User: A glutamate sits on one of this target's helices, flanked by hydrophobic side chains and lysines. The target is the stress responsive A/B barrel domain from Ferrithrix thermotolerans, and the binder is a nanobody, numbered sequentially along its chain.

Target: MEAPHGGCNDLPDIEPTEKGWAVITHCALFSFQDGTSEEDVRRLSDALSHLPDLIPEIKGFRHGTGANLPTTTSDYGVVVEFESLDDYKIYASHPEHLKAIEQYLKPILKERSAIQFEH

Starting binder: QVQLQESGGGLVQAGGSLRLSCAASGTISSSDNMGWYRQAPGKQREWVAGIYSRDIKVYADFVKGRFTISRDNAKNTVFLQMNSLKPEDTAVYYCNRHDLYVPRSERPWGKGTQVTVSS

Predicted starting complex, target first:
């Protein structure tokens, strides 16, 4: 019995790329408790900045404090890109991610909103 | 509602060991996030260790391999094995169930168990 895999041509050079290959984007927005210091936020930012080096499944990673525009309603944003839903699940339960949240985010967190979408 | 009771604290010499227990009055699911926290006099309560679904275990940086969290779901009990104790580990230790992104201040705390490490 023949499988109908006709004509599926390889791309000659499939290269790793961060943006053109992502199929899952995770976005999270944080609001911080009153009295949160700049140093507390800096510690969180530093911890998050290390995650791409510790979690190979991360294919894109951007984060930072809000730009203080009139329409801004949150204090901090995180955008993470993955090649699959399974990779997102690995990230979500990864020990280094959990530690960053427990040690640096939860002490200053007031509210969180998040979405994961395919593209 | 699950009620939690901490036990196993005491006075120990530096370098010694203690095993803390956290007994639940109701069922603890293997998917529940459980954590150990501590509070020294005049200090804020801080996260020590967490155990997550599939027994993923995460520790605060100050633990440095000295503590081990575990659970026995058949006994509805969470443990913290504390080795190589230092005077700075002196604190009241608490366990709690938590959602990863819910602020800690929204949850009632038990009485805790006192750990005192003498030099």
């Amino acid at each position: 019995m023949e499988a109908p895999h006709g004509g599926c041509n390889d791309l000659p050079d499939i290269e790793p790329t961060e943006k053109g290959w992502a199929v899952i984007t995770h976005c999270a927005l944080f609001s911080f408790q009153d009295g949160t210091s700049e140093e507390d936020v800096r510690r969180l930012s530093d911890a998050l900045s290390h995650l791409p080096d510790l979690i190979p499944e991360i294919k894109g990673f951007r984060h930072g404090t809000g730009a203080n525009l009139p329409t801004t309603t949150s204090d901090y944003g995180v955008v993470v890109e993955f090649e699959s839903l399974d990779d997102y699940k690995i990230y979500a339960s990864h020990p280094e991610h959990l530690k960053a949240i427990e040690q640096y985010l939860k002490p200053i967190l007031k509210e969180r909103s998040a979405i994961q979408f395919e593209h | 509602q699950v009620q939690l009771q901490e036990s196993g604290g005491g006075l120990v010499q530096a370098g010694g060991s203690l095993r803390l227990s956290c007994a639940a009055s109701g069922t603890i699911s293997s998917s529940d996030n459980m954590g150990w926290y501590r509070q020294a006099p005049g200090k804020q309560r801080e996260w020590v260790a967490g155990i997550y679904s599939r027994d993923i275990k995460v520790y605060a940086d100050f633990v440095k391999g000295r503590f081990t969290i575990s659970r026995d779901n058949a006994k509805n009990t969470v443990f913290l094995q504390m080795n190589s104790l230092k005077p700075e580990d002196t604190a009241v230790y608490y366990c709690n169930r938590h959602d990863l992104y819910v602020p800690r201040s929204e949850r009632p705390w038990g009485k805790g168990t006192q750990v005192t490490v003498s030099s």

How do they meet?

Advisor: All structures and binding effects here are computed predictions, not measurements. That glutamate, target Glu102, hydrogen-bonds to binder Tyr52 in CDR2 and His98 in CDR3. Binder Trp47, Val58 and Asp61 also meet its helix, while CDR3 reaches toward target Lys110 and Arg112 on a strand. Each candidate carries substitutions in the binder and is compared with the incumbent, the best design so far.

User: Are Tyr52→Ile in CDR2 and Asp99→Thr in CDR3 tolerated without loss of affinity?

Advisor: No, predicted affinity falls sharply. Binder Tyr52 rests against target Leu98 and Glu102, and binder Asp99 makes a backbone hydrogen bond to target Lys106. The candidate has no reliable pose. Isoleucine cannot hydrogen-bond to the glutamate, which may matter, but the substitutions cannot be separated.

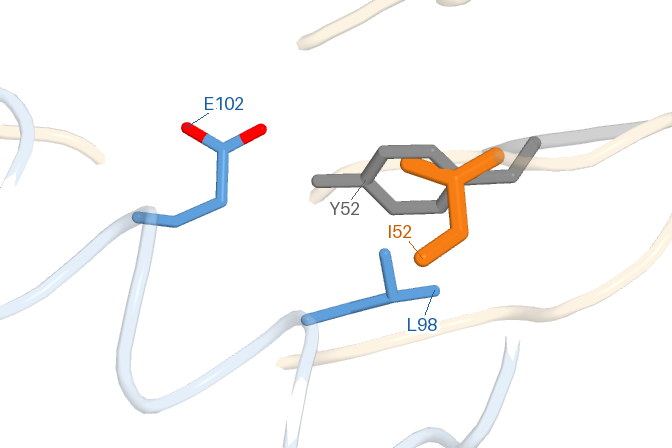
Tyr52→Ile laid onto the earlier pose near target Leu98 and Glu102, with the old side chain gray, the new one orange and target residues blue. Each close-up shows one of several predicted models, with close polar atoms joined by dashes; the description keeps to bonds found in a majority of the models.

User: Do Tyr101→Gln and Pro103→Gln in CDR3 sacrifice binding strength?

Advisor: Yes, modelled strength drops. Binder Tyr101 lies against target Ile101, Leu105 and Arg112, and binder Pro103 against target Lys110. Neither glutamine keeps a lasting contact, suggesting that flexible polar chains replace these rings poorly.

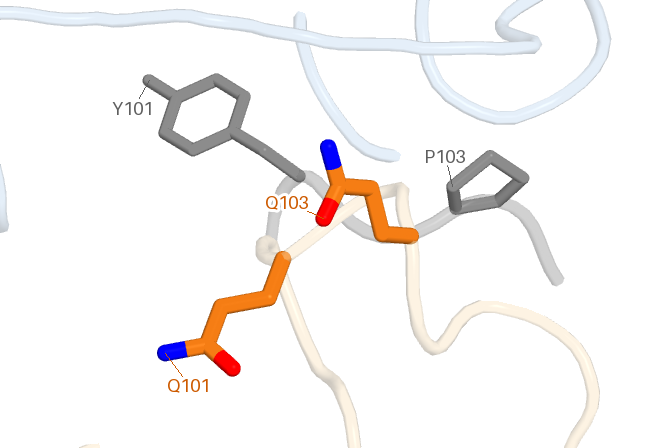
Tyr101→Gln and Pro103→Gln, with the old binder laid onto the new pose and no target residue near enough to draw.

User: If Tyr101→Trp were made, would binding suffer?

Advisor: No, it is predicted to hold steady. Tryptophan covers target Ile101, Leu105 and Arg112 as tyrosine does, so a broad aromatic face seems to suffice. The incumbent keeps tyrosine.

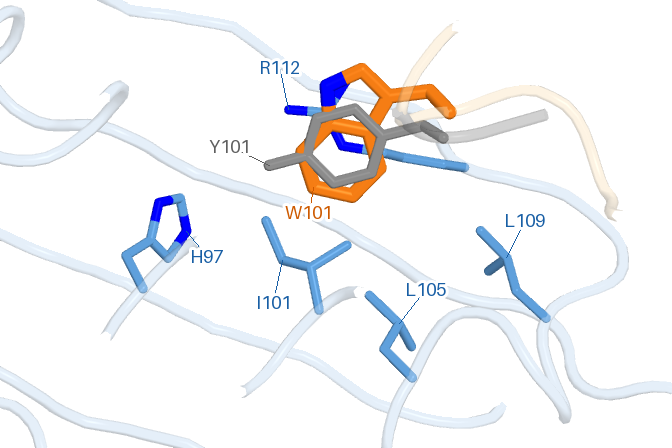
Tyr101→Trp beside target Ile101, Leu105 and Arg112.

User: Is Ile56→Gln in CDR2 likely to strengthen binding?

Advisor: No, it is predicted to weaken it greatly. Isoleucine touches target Ser93, while glutamine hydrogen-bonds to that residue's backbone and meets target Pro95. Binder Tyr52 stops packing against target Glu102, so the new bond may come at a neighbour's expense.

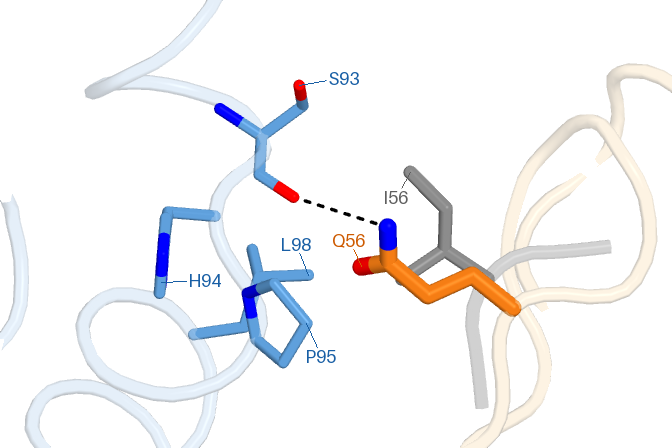
Ile56→Gln beside target Ser93 and Pro95.

User: Do Tyr52→Met and Ile56→Asn leave binding intact?

Advisor: No, computed binding is badly impaired. Methionine reaches target Pro95 and Leu98 but gives up tyrosine's hold on target Glu102, and asparagine meets target Pro95 in place of Ser93. The binder shifts, and its Tyr37 takes up the glutamate, apparently without making good the loss.

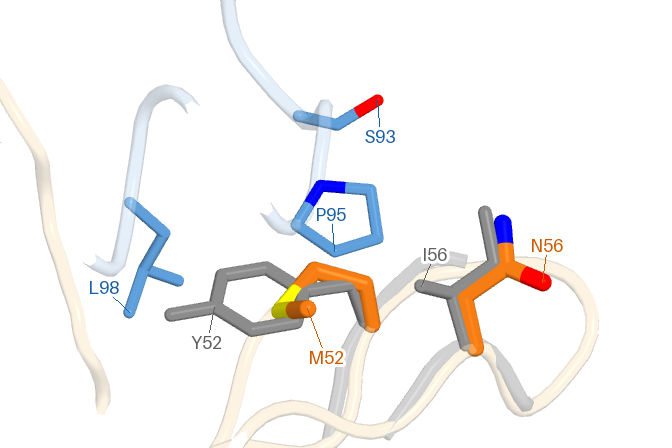
Tyr52→Met and Ile56→Asn near target Ser93, Pro95 and Leu98, with the old binder laid onto the new pose.

User: Would the binder bind better or worse after His98→Ser in CDR3?

Advisor: Better, by prediction. Histidine hydrogen-bonds to target Glu102, whereas serine bonds to both Glu102 and Lys106. A small hydroxyl can donate to the acid and accept from the amine, which plausibly suits this spot. Although binder Ile56 leaves target Ser93, this candidate becomes the incumbent.

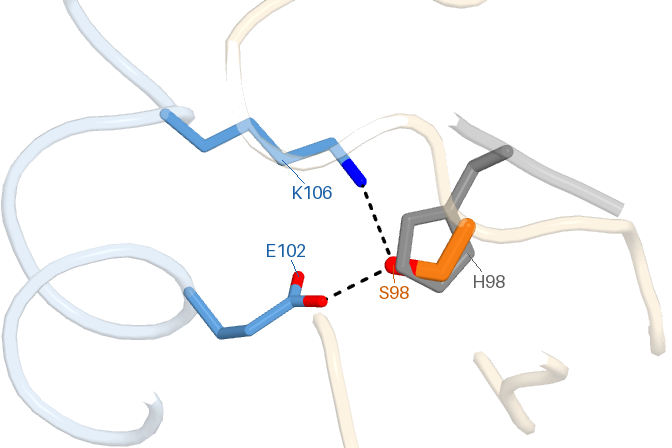
His98→Ser beside target Glu102 and Lys106.

User: Are Arg54→Pro in CDR2 and Tyr101→Asp tolerated?

Advisor: No, predicted affinity is lost. Binder Arg54's hydrogen bond to target Ser93 goes, as does the tyrosine's packing, and neither replacement settles against the target. Binder Ser98 also releases target Glu102. Aspartate seems ill suited to a largely hydrophobic patch, though proline may share the blame.

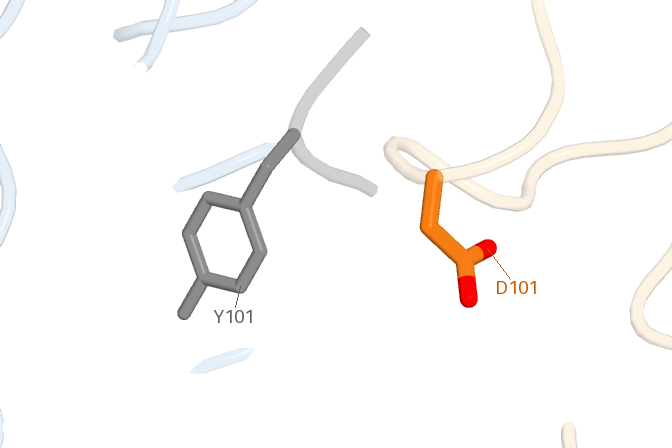
Tyr101→Asp, with the old binder laid onto the new pose and no target residue close enough to draw.

User: Does Arg107→Glu in CDR3 sacrifice strength?

Advisor: No, modelled strength is preserved. Neither side chain makes lasting contact with the target, which probably explains why reversing the charge matters so little. Arginine stays.

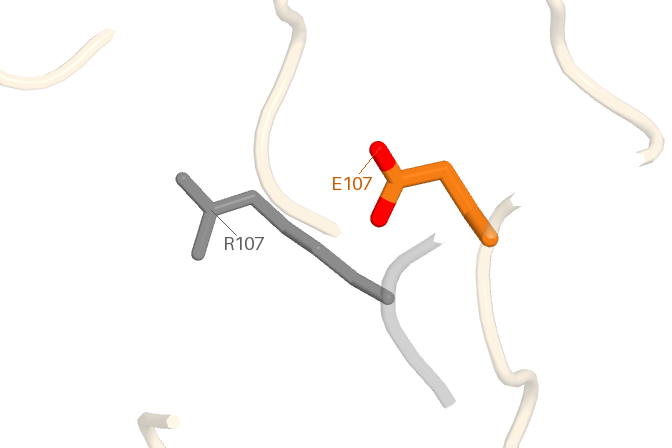
Arg107→Glu, with no target residue within drawing range.

User: Would binding suffer with Tyr101→Leu?

Advisor: Yes, it is expected to. Leucine only grazes target Arg112 and misses Ile101 and Leu105, both of which tyrosine covers. Being hydrophobic appears insufficient without a ring's reach and flat surface.

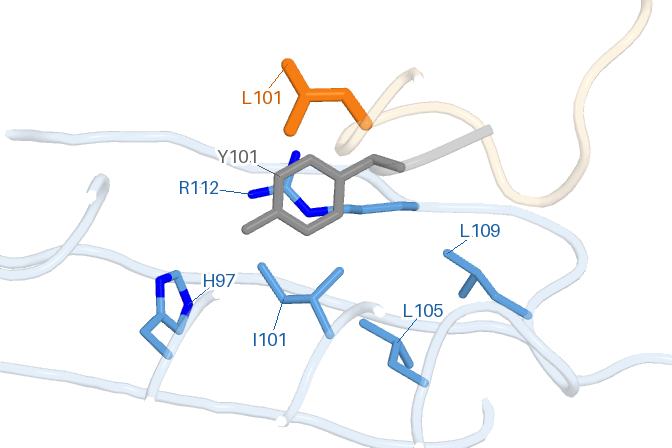
Tyr101→Leu near target Ile101, Leu105 and Arg112.

User: Are Pro103→Glu and Arg104→Lys in CDR3 likely to strengthen binding?

Advisor: No, the prediction is neutral. In the incumbent, proline just brushes target Gln33, Leu109 and Lys110, and glutamate brushes only Lys110. Neither arginine nor lysine holds the target. Little is gained or lost, and the incumbent stands.

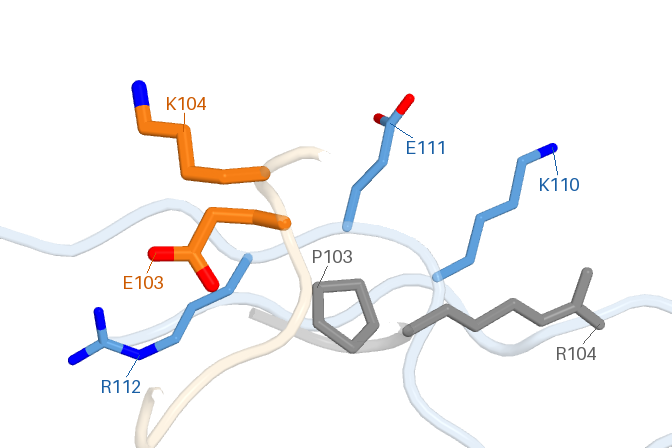
Pro103→Glu and Arg104→Lys near target Lys110, Glu111 and Arg112, with the old binder laid onto the new pose.

User: Do Ser98→Asp and Arg107→Val leave binding intact?

Advisor: Yes, predicted binding is essentially untouched. Aspartate trades serine's hydrogen bonds for a salt bridge to target Lys106 but sits near the like charge of target Glu102, so attraction and repulsion may cancel. Valine, like arginine, stays clear of the target. Neither is kept.

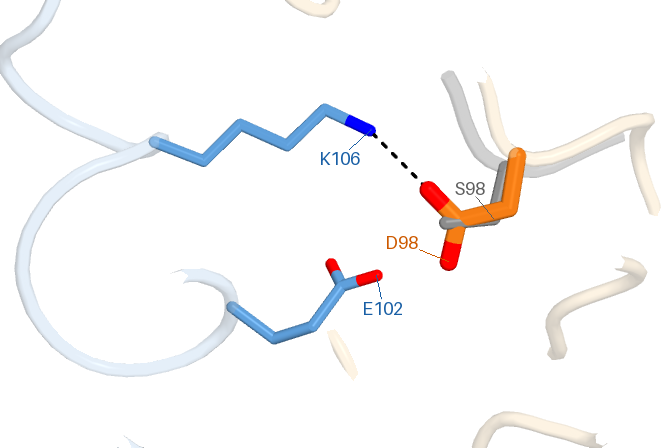
Ser98→Asp beside target Glu102 and Lys106.

User: Is binding better or worse after Leu100→Ile and Tyr101→Leu in CDR3?

Advisor: Much worse, by prediction. Binder Leu100 nestles against target Leu98, Ile101 and Glu102, while isoleucine retains only Leu98. Leucine at binder position 101 again only skims target Arg112. The loss exceeds that from Tyr101→Leu alone, so isoleucine seems to add a cost, perhaps by branching so near the backbone.

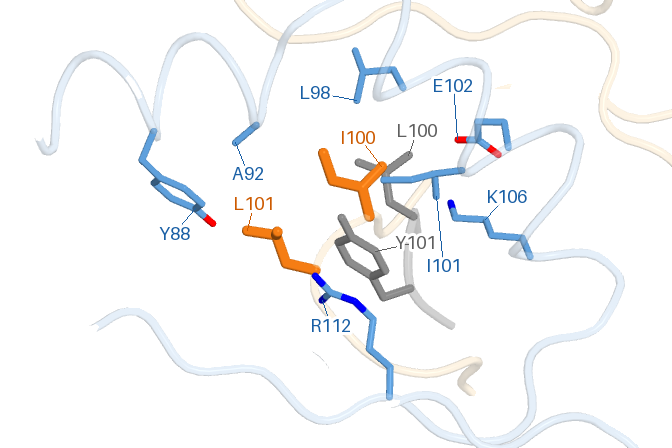
Leu100→Ile and Tyr101→Leu among target Leu98, Ile101, Glu102 and Arg112.

User: Is Val102→Trp in CDR3 tolerated?

Advisor: Yes, with predicted affinity unchanged. Valine lightly touches target Lys106, and tryptophan adds only a glancing contact with target Leu109, while binder Tyr101 leaves target Leu105. The extra bulk seems to find no pocket, and valine stays.

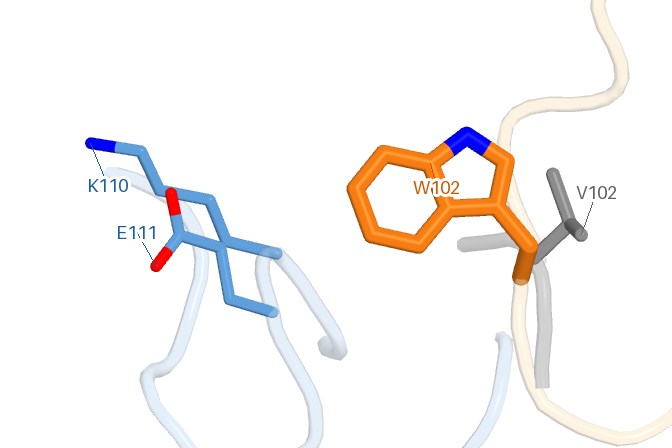
Val102→Trp near target Lys110 and Glu111.

User: Does Tyr101→Arg sacrifice strength?

Advisor: Yes, heavily, in the prediction. No dependable pose emerges. Arginine would put positive charge by target Arg112 and remove the ring from target Ile101 and Leu105, either of which could be responsible.

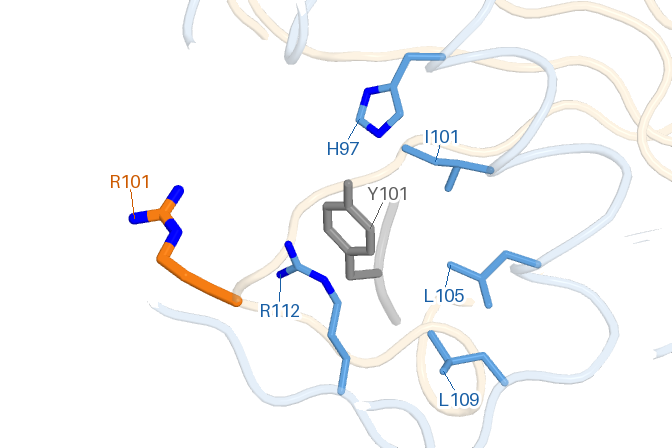
Tyr101→Arg laid onto the earlier pose near target Ile101, Leu105 and Arg112.

User: If Leu100→Asp and Arg104→Tyr were made, would binding suffer?

Advisor: No, predicted binding actually improves. Aspartate gives up leucine's packing but makes a backbone hydrogen bond to target Lys106, as binder Asp99 loses its own. Tyrosine lies against target Lys106 and Pro107, where arginine has no firm hold, and binder Tyr101 extends to target Lys106 and Leu109. Binder Arg107 comes near that lysine's like charge, yet the pair is carried forward as the incumbent.

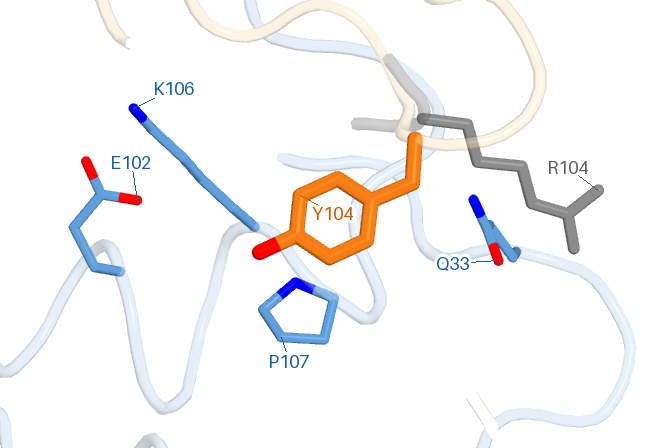
Arg104→Tyr near target Gln33, Glu102, Lys106 and Pro107.

User: Is the reversal Asp100→Leu likely to strengthen binding?

Advisor: No, it is computed to be neutral. Leucine regains target Leu98, Ile101 and Glu102, and binder Asp99 recovers its bond to target Lys106, but binder Tyr104 leaves target Pro107. Since either residue serves, Arg104→Tyr probably accounts for the preceding gain, perhaps by laying a ring along the lysine's carbon chain. The incumbent keeps aspartate.

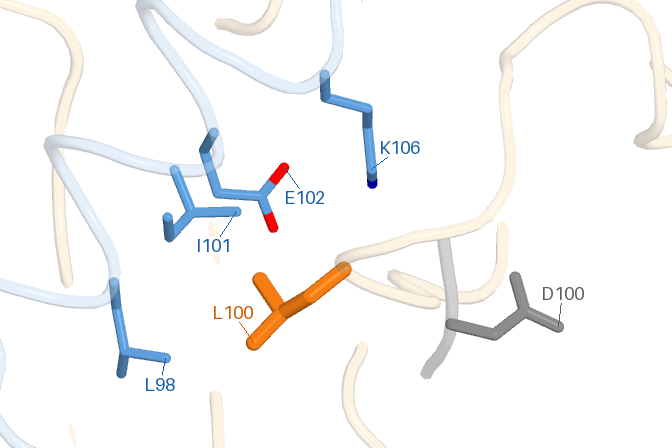
Asp100→Leu near target Leu98, Ile101, Glu102 and Lys106, with the old binder laid onto the new pose.

User: Do Ile56→Gln and Pro103→Asp leave binding intact?

Advisor: No, modelled binding is impaired. Glutamine keeps isoleucine's present contact with target Pro95 and bonds to the backbone of target Ser93. Aspartate keeps proline's contact with target Lys110 and bonds to target Gln33. These contacts do not explain the loss, though the glutamine's earlier showing makes it the suspect.

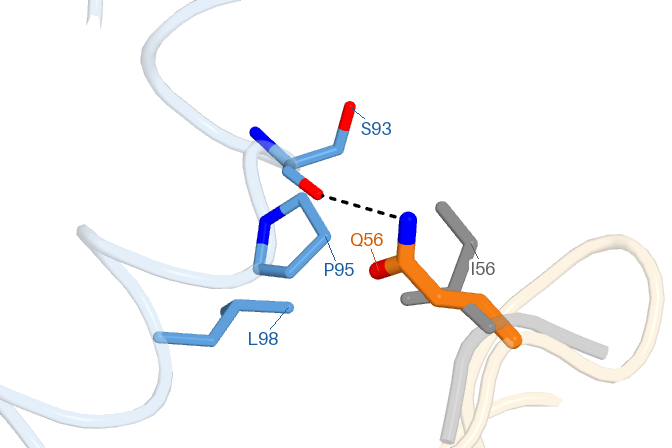
Ile56→Gln beside target Ser93, Pro95 and Leu98.

User: Would binding be better or worse after Ser98→Gln and Pro103→Val?

Advisor: Far worse, the prediction says. Glutamine loses serine's hydrogen bond to target Glu102 and merely brushes that residue and Lys106, while binder Tyr52 stops packing against the glutamate. Valine meets target Lys110 as proline does. Disturbance around the glutamate is a plausible cause, but losing proline's rigidity could contribute.

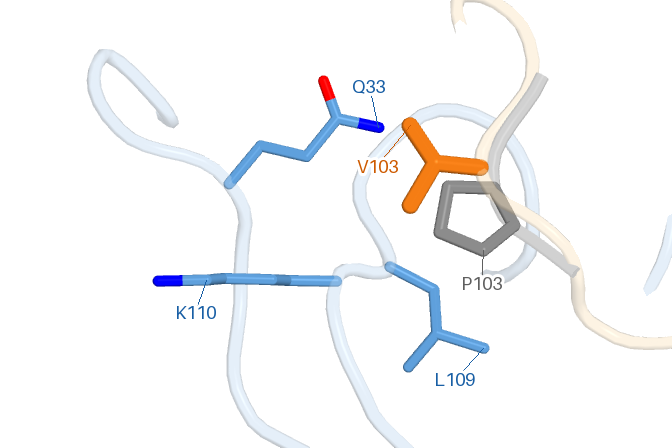
Pro103→Val near target Gln33, Leu109 and Lys110.

User: Is Tyr52→Gly tolerated without loss of affinity?

Advisor: No, predicted affinity drops steeply. Tyrosine's packing against target Leu98 and Glu102 vanishes along with its hydrogen bond, and glycine scarcely reaches target Pro95. The binder shifts, bringing its Tyr37 to the glutamate and pulling its Tyr101 off target Lys106 and Leu109. Binder Tyr52 therefore seems to anchor the pose.

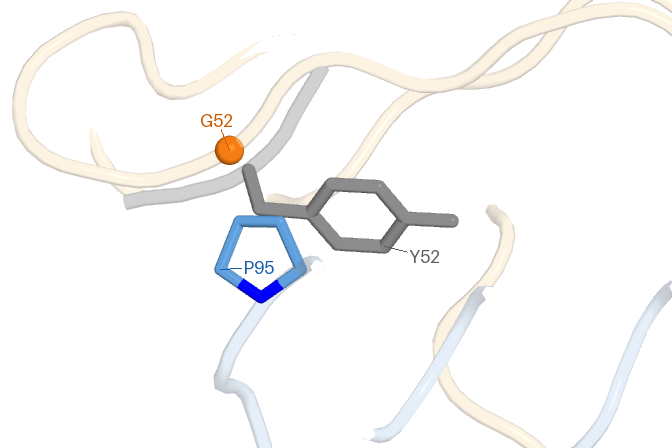
Tyr52→Gly near target Pro95, with the old binder laid onto the new pose.

User: Which design comes out best?

Advisor: The one carrying His98→Ser, Leu100→Asp and Arg104→Tyr. It is predicted to bind far better than the start, with a confidently modelled interface.

Final binder: QVQLQESGGGLVQAGGSLRLSCAASGTISSSDNMGWYRQAPGKQREWVAGIYSRDIKVYADFVKGRFTISRDNAKNTVFLQMNSLKPEDTAVYYCNRSDDYVPYSERPWGKGTQVTVSS

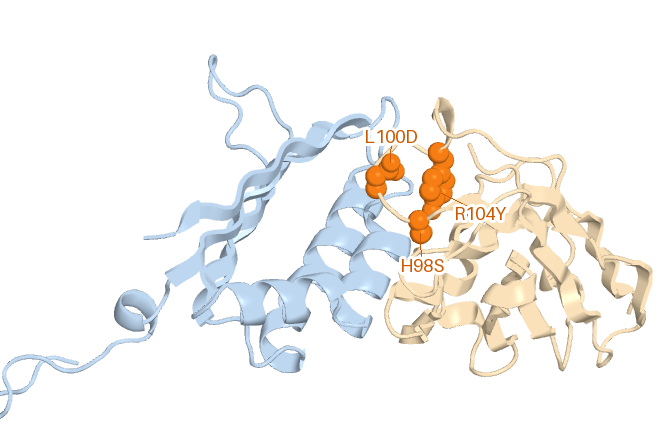
The whole final complex, with the target pale blue, the binder pale orange and side chains that differ from the start as orange spheres.

User: What does this target want from a binder?

Advisor: The predictions favor hydrogen-bond donors around target Glu102: tyrosine at binder position 52, whose ring also covers target Leu98, and a small serine at 98. They favor an aromatic at binder 101, over target Ile101, Leu105 and Arg112, and tyrosine at 104, against target Lys106 and Pro107. Isoleucine is preferred at binder 56, near target Pro95.

Binder Trp47, Val58 and Asp61 are never varied, but they supply packing along the helix and Asp61's salt bridge to target Lys99. Binder position 100 accepts leucine or aspartate, and 102 and 107 appear permissive.

The predictions argue against removing binder Tyr52, putting a nonaromatic residue at 101 or placing glutamine at 56. Glutamine at binder 98 and isoleucine at 100 also look unfavorable, though each appears only alongside another substitution.